Residue replacements in a minibinder against peptide deformylase

The target is bacterial peptide deformylase: MTVRPLIFTGHPTLKKIAEPVSEFNTPELNTLTADLIEAMHANHGAGLAAPQIDVSLRVLVFEISANPRYPAIVSIPLTTLINPGFEAVGNQLVEDWEGCLSIPHMRGLVRRYECIRYWGYSAQGERIEREVSGWHARVFQHEYDHLDGILYPQRMHDLKEWHYSGD

The starting minibinder is: DLLRPLLAYLDVVEDLIERYGSVDDESGDEEVDELRARYLKALSEFERSGDDVTEEMIAAFIRAGPRFLAALQERRR

Predicted complex (target, then binder):
């Protein structure tokens, strides 16, 4: 099976507000989620959103385990979220480094909520809800922004902290 | 392949300039105007080279862009 290609900034799909998924447990949705997971793994990402493979639907995936880009963080099981939402728990913001597979070779310090409660649905339509903090919360918020056409440099407090990673 | 990453970078820079100001928006602040000039010089050199991108051009862009953007961002606060 061929890994679906990423799209990069400049592609109009990355600037759109993605549409909700209307029907669960379909072959098309199952293929999309499998394609997202495969693309995330092939590119060594902690997460990926459907717009990044040119699909303007409210679907995101993430997994934080033995990912070479983030070797020291707490593992997070492979998660698929359809039609996700979230809200902040408290108002604490934390800065940490982020990169985006659709903006290669750059990294920036981004302020995100330290703690959130998120929800969504599996491809089978089962509700998933979690209260999370730290890296788990950060990865979710990053991927969620893609569904609204928001890239992490738009969230940066200080653009002097936007750097070339050299990779 | 230097071109695709650079084009992606430039798209983000252009969107952020639009968010915080304009490349043509002279501030009267010598530091901001100098950073604008550095960015515009790098952009002009890239445009004259077509698709023939060098590591030196990329380095100039990556140095100038974030600094100019940060200066625009600071003015909007």
């Amino acid at each position: 099976m061929t890994v679906r290609p990423l799209i990069f900034t400049g592609h109009p799909t990355l600037k759109k507000i993605a549409e909700p998924v209307s029907e669960f447990n379909t072959p098309e949705l199952n293929t999309l989620t499998a394609d997202l997971i495969e693309a995330m793994h092939a590119n060594h990402g902690a997460g990926l959103a459907a717009p990044q493979i040119d699909v303007s639907l409210r679907v995101l995936v993430f997994e934080i385990s033995a990912n070479p880009r983030y070797p020291a963080i707490v593992s997070i099981p492979l998660t698929t979220l359809i039609n996700p939402g979230f809200e902040a728990v408290g108002n604490q913001l934390v800065e940490d480094w982020e990169g985006c597979l659709s903006i290669p070779h750059m990294r920036g310090l981004v302020r995100r909520y330290e703690c959130i409660r998120y929800w969504g649905y599996s491809a089978q339509g089962e509700r998933i809800e979690r209260e999370v903090s730290g890296w788990h919360a950060r990865v979710f918020q990053h991927e969620y922004d893609h569904l609204d056409g928001i890239l992490y440099p738009q969230r940066m407090h200080d653009l002097k902290e936007w750097h070339y990673s050299g990779d | 392949d230097l071109l695709r990453p650079l084009l992606a970078y430039l798209d983000v820079v252009e969107d952020l300039i639009e968010r915080y100001g304009s490349v043509d928006d002279e501030s009267g602040d010598e530091e901001v105007d100098e950073l604008r000039a550095r960015y515009l010089k790098a952009l002009s050199e890239f445009e004259r080279s077509g698709d023939d991108v060098t590591e030196e051009m990329i380095a100039a862009f990556i140095r100038a862009g974030p600094r100019f953007l940060a200066a625009l961002q600071e003015r909007r606060r």

All structures and outcomes here are computed rather than measured, so every effect on binding is a prediction.

The first design changes the binder's D to E at position 15, Q to L at 73 and R to T at 77. Predicted affinity is far lower than at the start. Originally, D15 in helix 1 forms a salt bridge with target K15, Q73 in helix 3 hydrogen-bonds to the target backbone at M156, H157 and L159, and the terminal R77 bonds to the H157 backbone. Leucine cannot make glutamine's side-chain bonds, a plausible cost, but the new complex is too uncertain to check. The starting sequence remains the working design.

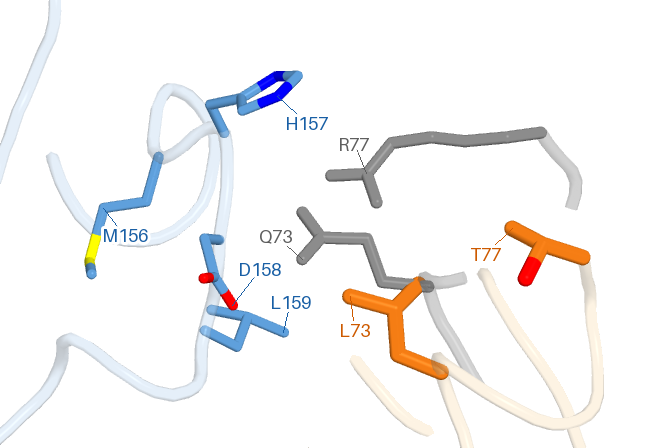
Q to L at position 73 and R to T at 77, with old side chains gray, new ones orange and target M156 to L159 blue. In every panel, a dashed line is a polar contact in that particular model; a bond that most other predictions lack is treated as absent in the text.

Changing Y to R at position 20, in helix 1, is predicted to destabilize the complex severely. The tyrosine rests against target L159, and with arginine the binder cannot be placed reliably. A flexible, charged side chain is probably a poor substitute for a ring beside leucine.

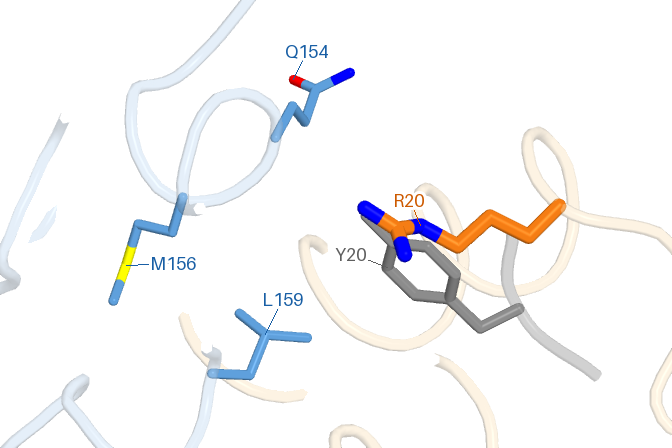
Y to R at position 20, with target Q154, M156 and L159.

The next design combines R to M at position 4, D to Y at 15 and P to V at 66, and it ranks worse. Binder M4 and V66 preserve contact with target F8 and W162, respectively, while Y15 trades the salt bridge to target K15 for a hydrogen bond to Q154. New bonds appear elsewhere, but binder L69 leaves target L159, and no single replacement can be blamed.

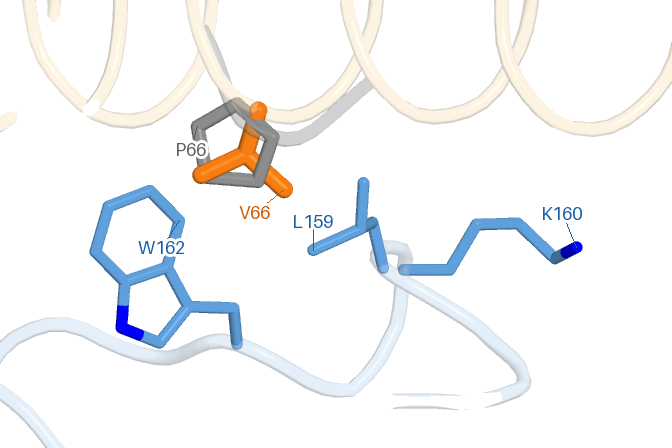
P to V at position 66, with target L159, K160 and W162.

R to E at position 67, in helix 3, is expected to enhance affinity. Neither side chain makes lasting contact with the target, so the contacts do not explain the gain, although the charge reversal might act through longer-range electrostatics. This becomes the working design, and E67 is carried forward.

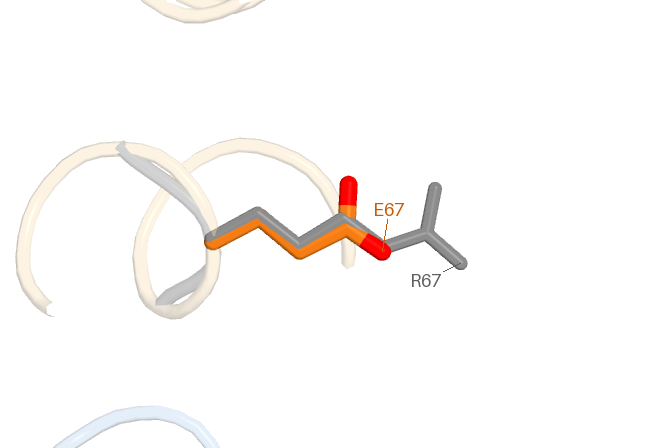
R to E at position 67, with no target residue near enough to draw.

With E to R at position 55, I to L at 58 and P to R at 66, all in helix 3, the binder is predicted to bind much more weakly. Positions 55 and 58 had no stable partners; now R55 bonds to the backbone of target G166 and L58 meets target Y164. Binder R66 exchanges proline's packing against target W162 for a bond to its backbone and contact with K160, while binder L69 loses target L159. Added contacts need not make a better design.

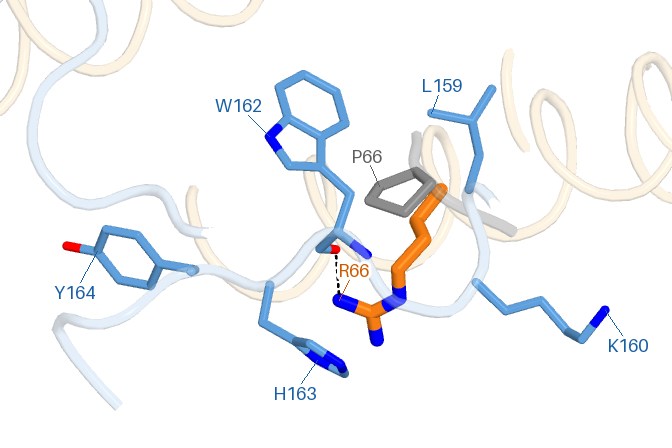
P to R at position 66, with target K160, W162, H163 and Y164.

Taken alone, E to R at position 55 ranks far worse than the working design. Neither residue engages the target consistently here, leaving the penalty without a clear structural cause. This replacement could account for much of the preceding loss.

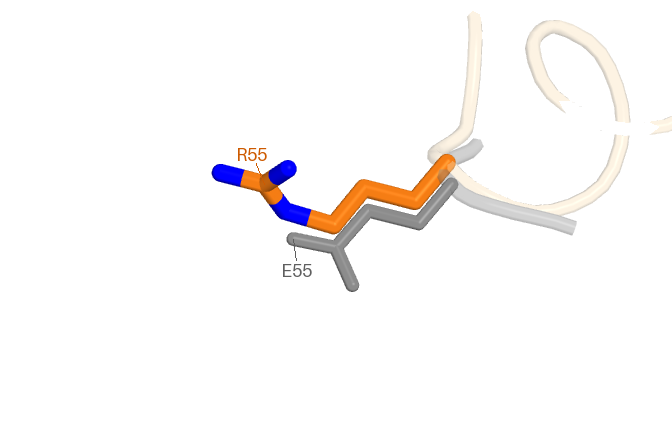
E to R at position 55, with no target residue within drawing range.

A design with A to I at position 8, Y to H at 20 and P to R at 66 has much lower predicted affinity. In helix 1, I8 lies against target F8, I103 and P104, but A8's backbone hydrogen bond to target T9 is gone. Binder R66 bonds to target W162 and H163. Meanwhile, H20 only grazes target L159 and binder A70 loses it, so poorer coverage of that leucine may contribute.

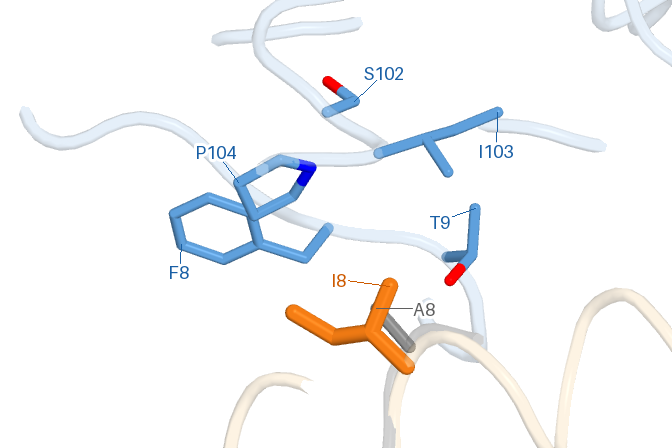
A to I at position 8, with target F8, T9, I103 and P104.

Together, P to W at position 5, V to F at 12 and R to Y at 77 are expected to reduce affinity sharply. In the working design, P5 touches target P104 and H105, R77 bonds to target H157, and V12 nestles among target T9, I103, P153 and W162. Phenylalanine may be too large for that space, though no dependable arrangement emerges to show it.

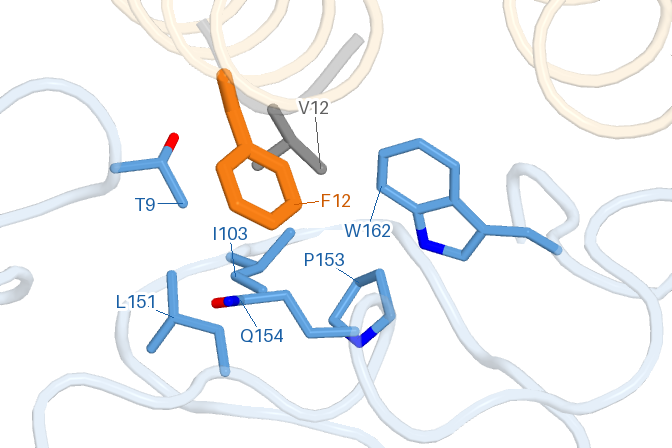
V to F at position 12, with target T9, I103, P153 and W162.

On its own, P to R at position 66 is predicted to destabilize the complex. Where proline simply touches target W162, arginine extends along K160 and W162 and hydrogen-bonds to the W162 backbone and to H163. Helix 3 also gains contact with target Y164, but binder L69 loses target L159. Perhaps these bonds do not repay the cost of partly burying a charge with no acidic partner on the target.

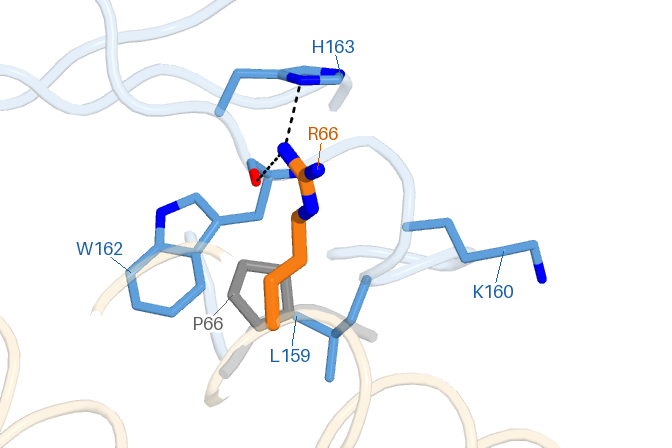
P to R at position 66, with target L159, K160, W162 and H163.

Next come R to K at position 4, L to V at 69 and A to V at 70, and the design ranks far worse. Beforehand, R4 leans on target F8, L69 on target L159 and W162, and A70 on target L159 and K160. The new interface is unresolved. Valine reaches less far than leucine and favors helices less than either residue it replaces, which may unsettle helix 3.

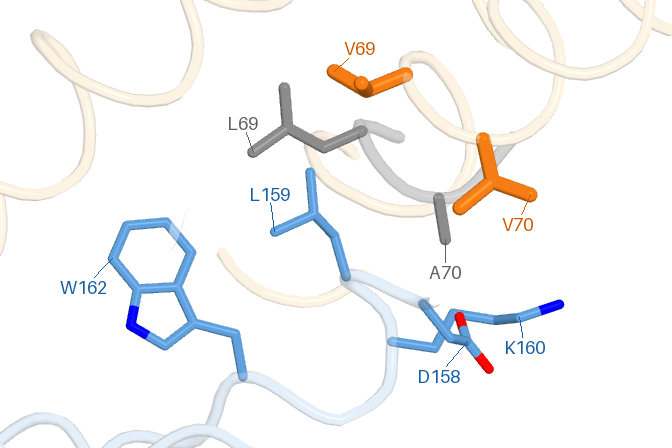
L to V at position 69 and A to V at 70, with target L159, K160 and W162.

For I to L at position 58 alone, predicted affinity is lower. Isoleucine has no persistent target contact, whereas leucine reaches target Y164, as do binder E55 and A59. These gains do not explain the decline.

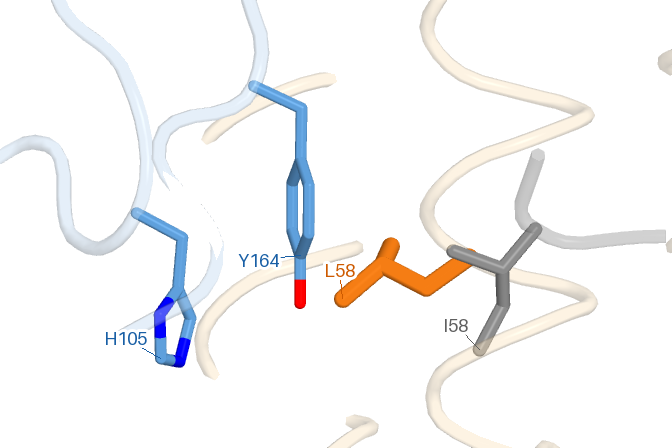
I to L at position 58, with target H105 and Y164.

Changing L to F at position 16, L to H at 69 and A to V at 70 is predicted to destabilize the complex greatly. All three original residues touch target L159, and L16, from helix 1, also meets target P153 and Q154. Extra bulk and a polar histidine could disrupt this hydrophobic cluster, but the altered binder has no trustworthy placement.

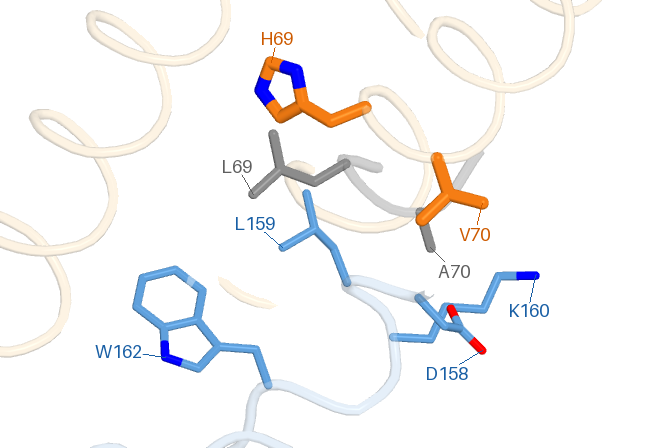
L to H at position 69 and A to V at 70, with target L159, K160 and W162.

The design carrying D to N at position 11, P to Y at 66 and A to M at 70 is predicted to bind far more weakly. D11 in helix 1 normally sits against target T9 and G10, bonding to the G10 backbone. Asparagine removes its charge, while the other replacements add bulk beside target W162, L159 and K160. Either could matter, and the new contacts cannot be assigned.

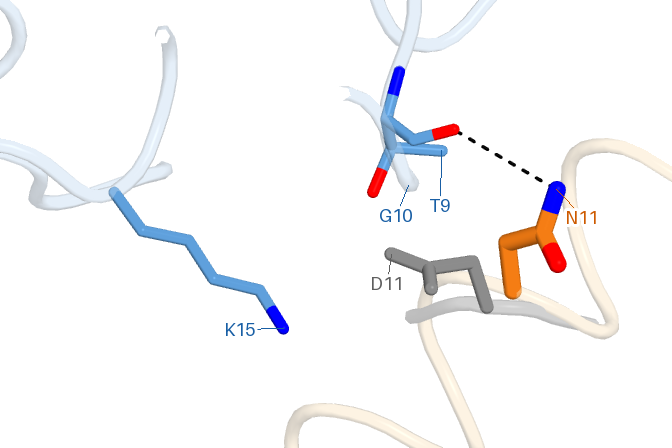
D to N at position 11, with target T9, G10 and K15.

With P to L at position 66, L to F at 69 and R to Q at 77, predicted affinity is much lower. Larger side chains may crowd target W162 and L159, where binder P66 and L69 fit, and glutamine may not reproduce arginine's bonds to target H157. The modeled geometry is too doubtful to separate these possibilities.

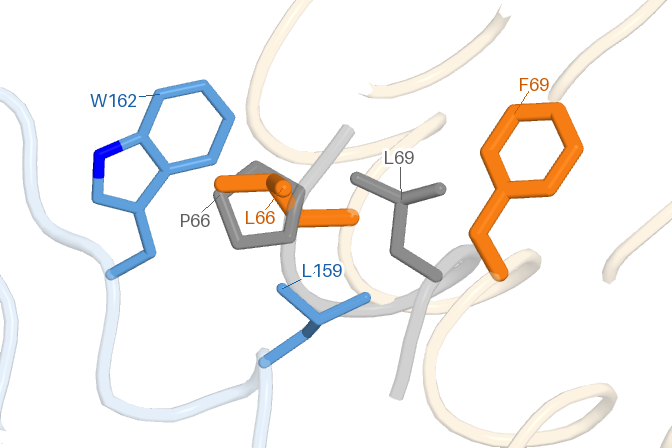
P to L at position 66 and L to F at 69, with target L159 and W162.

Combining Y to Q at position 20, A to R at 70 and Q to I at 73 is expected to reduce affinity greatly. Each original residue contacts target L159. No convincing bound arrangement results, but the chemistry looks mismatched: polar groups replace packing surfaces, while isoleucine cannot supply Q73's bonds to the target backbone.

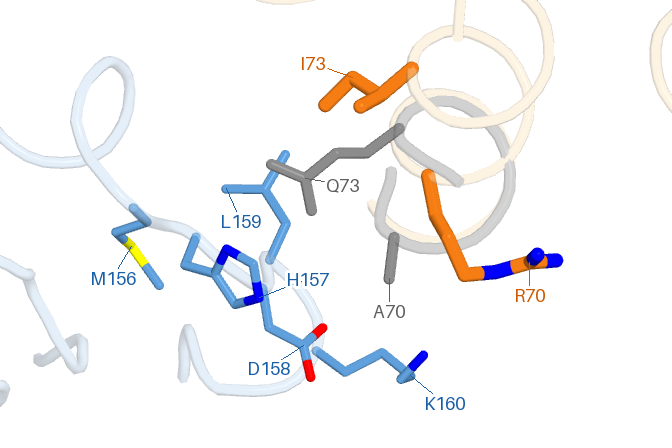
A to R at position 70 and Q to I at 73, with target M156 to K160.

The single replacement D to T at position 15 ranks worse. In the working design the aspartate only brushes target K15, and threonine does likewise. Losing a negative charge near that lysine may matter, though the direct contacts show little difference.

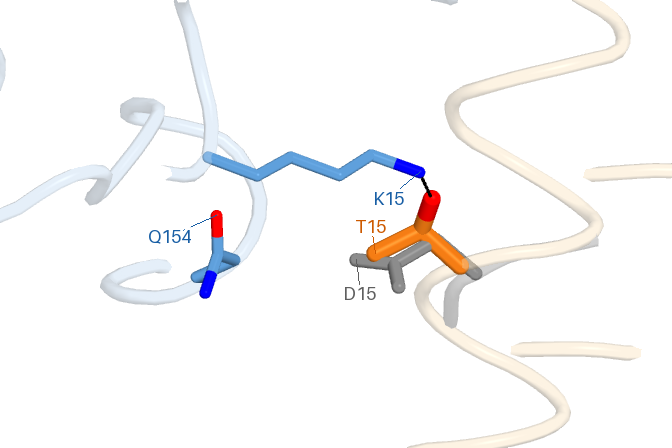
D to T at position 15, with target K15 and Q154.

A design with P to R at position 5, A to L at 59 and P to R at 66 is predicted to bind more tightly. In helix 1, R5 keeps proline's contact with target H105 and adds a hydrogen bond to Y164. Binder L59 reaches target Y164 and D167, where alanine had no regular partner. R66 again bonds to target W162 and H163, but now also forms a salt bridge with target D167, which may be why it is tolerated here. Binder Y9 shifts from target W162 to I103 and P104, while binder R4 loses target F8 and binder L69 loses target W162. No replacement can take sole credit, and all three enter the working design.

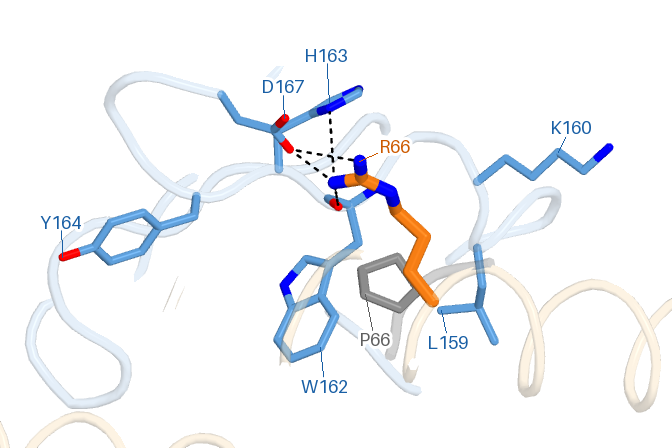
P to R at position 66, with target K160, W162, H163, Y164 and D167.

In this background, E to R at position 55 leaves predicted affinity about the same. Glutamate now touches and hydrogen-bonds to target Y164; arginine instead bonds to the target's G166 backbone and lies against D167. The exchange appears even, unlike the earlier heavy penalty for this replacement, so its effect depends on the surrounding sequence. The working design keeps E55.

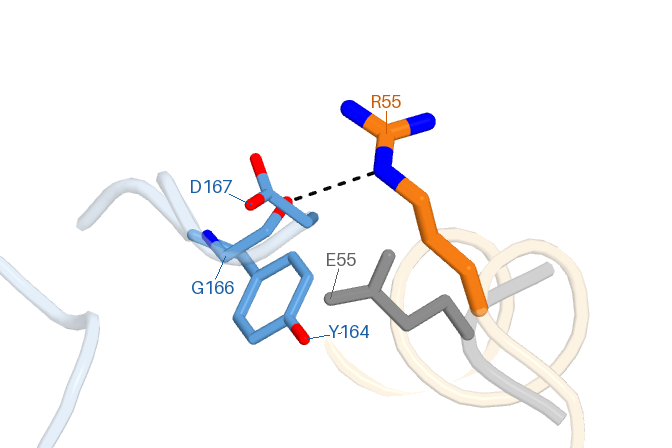
E to R at position 55, with target Y164, G166 and D167.

The best design overall carries P to R at position 5, A to L at 59, P to R at 66 and R to E at 67. It ranks far better than the start, and its interface is predicted with confidence.

Its sequence is: DLLRRLLAYLDVVEDLIERYGSVDDESGDEEVDELRARYLKALSEFERSGDDVTEEMILAFIRAGREFLAALQERRR

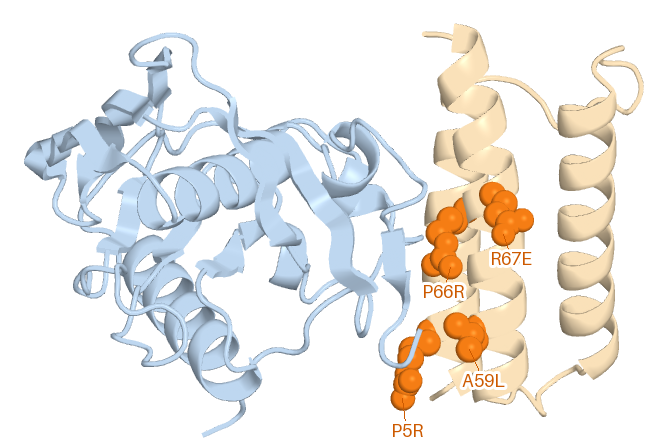
The whole final complex, with the target pale blue, the binder pale orange and side chains that differ from the start as orange spheres.

The predictions favor a binder whose helices 1 and 3 cover the target's hydrophobic residues closely. A compact V12 fits among target I103, P153 and W162, with binder V13 and I62 also against W162 and the aromatic Y9 against target I103, P104, M106 and Y164. Binder L16, Y20 and L69 surround target L159, with a small A70 alongside. Polar anchors flank this packing: acidic D11 and D15 face target K15, and the amide of Q73 bonds to the target backbone at M156, H157 and L159.

They also favor binder R5, L59 and R66 as a set around target Y164 and D167, and glutamate at position 67 outside the interface. They disfavor arginine at binder position 20, threonine at 15, leucine at 58, and arginine at 55 or 66 without that full set. Designs that enlarge V12 or A70, or replace L69 or Q73, all rank far worse, so these changes are best avoided too, although they appear only in combinations and their individual costs remain uncertain.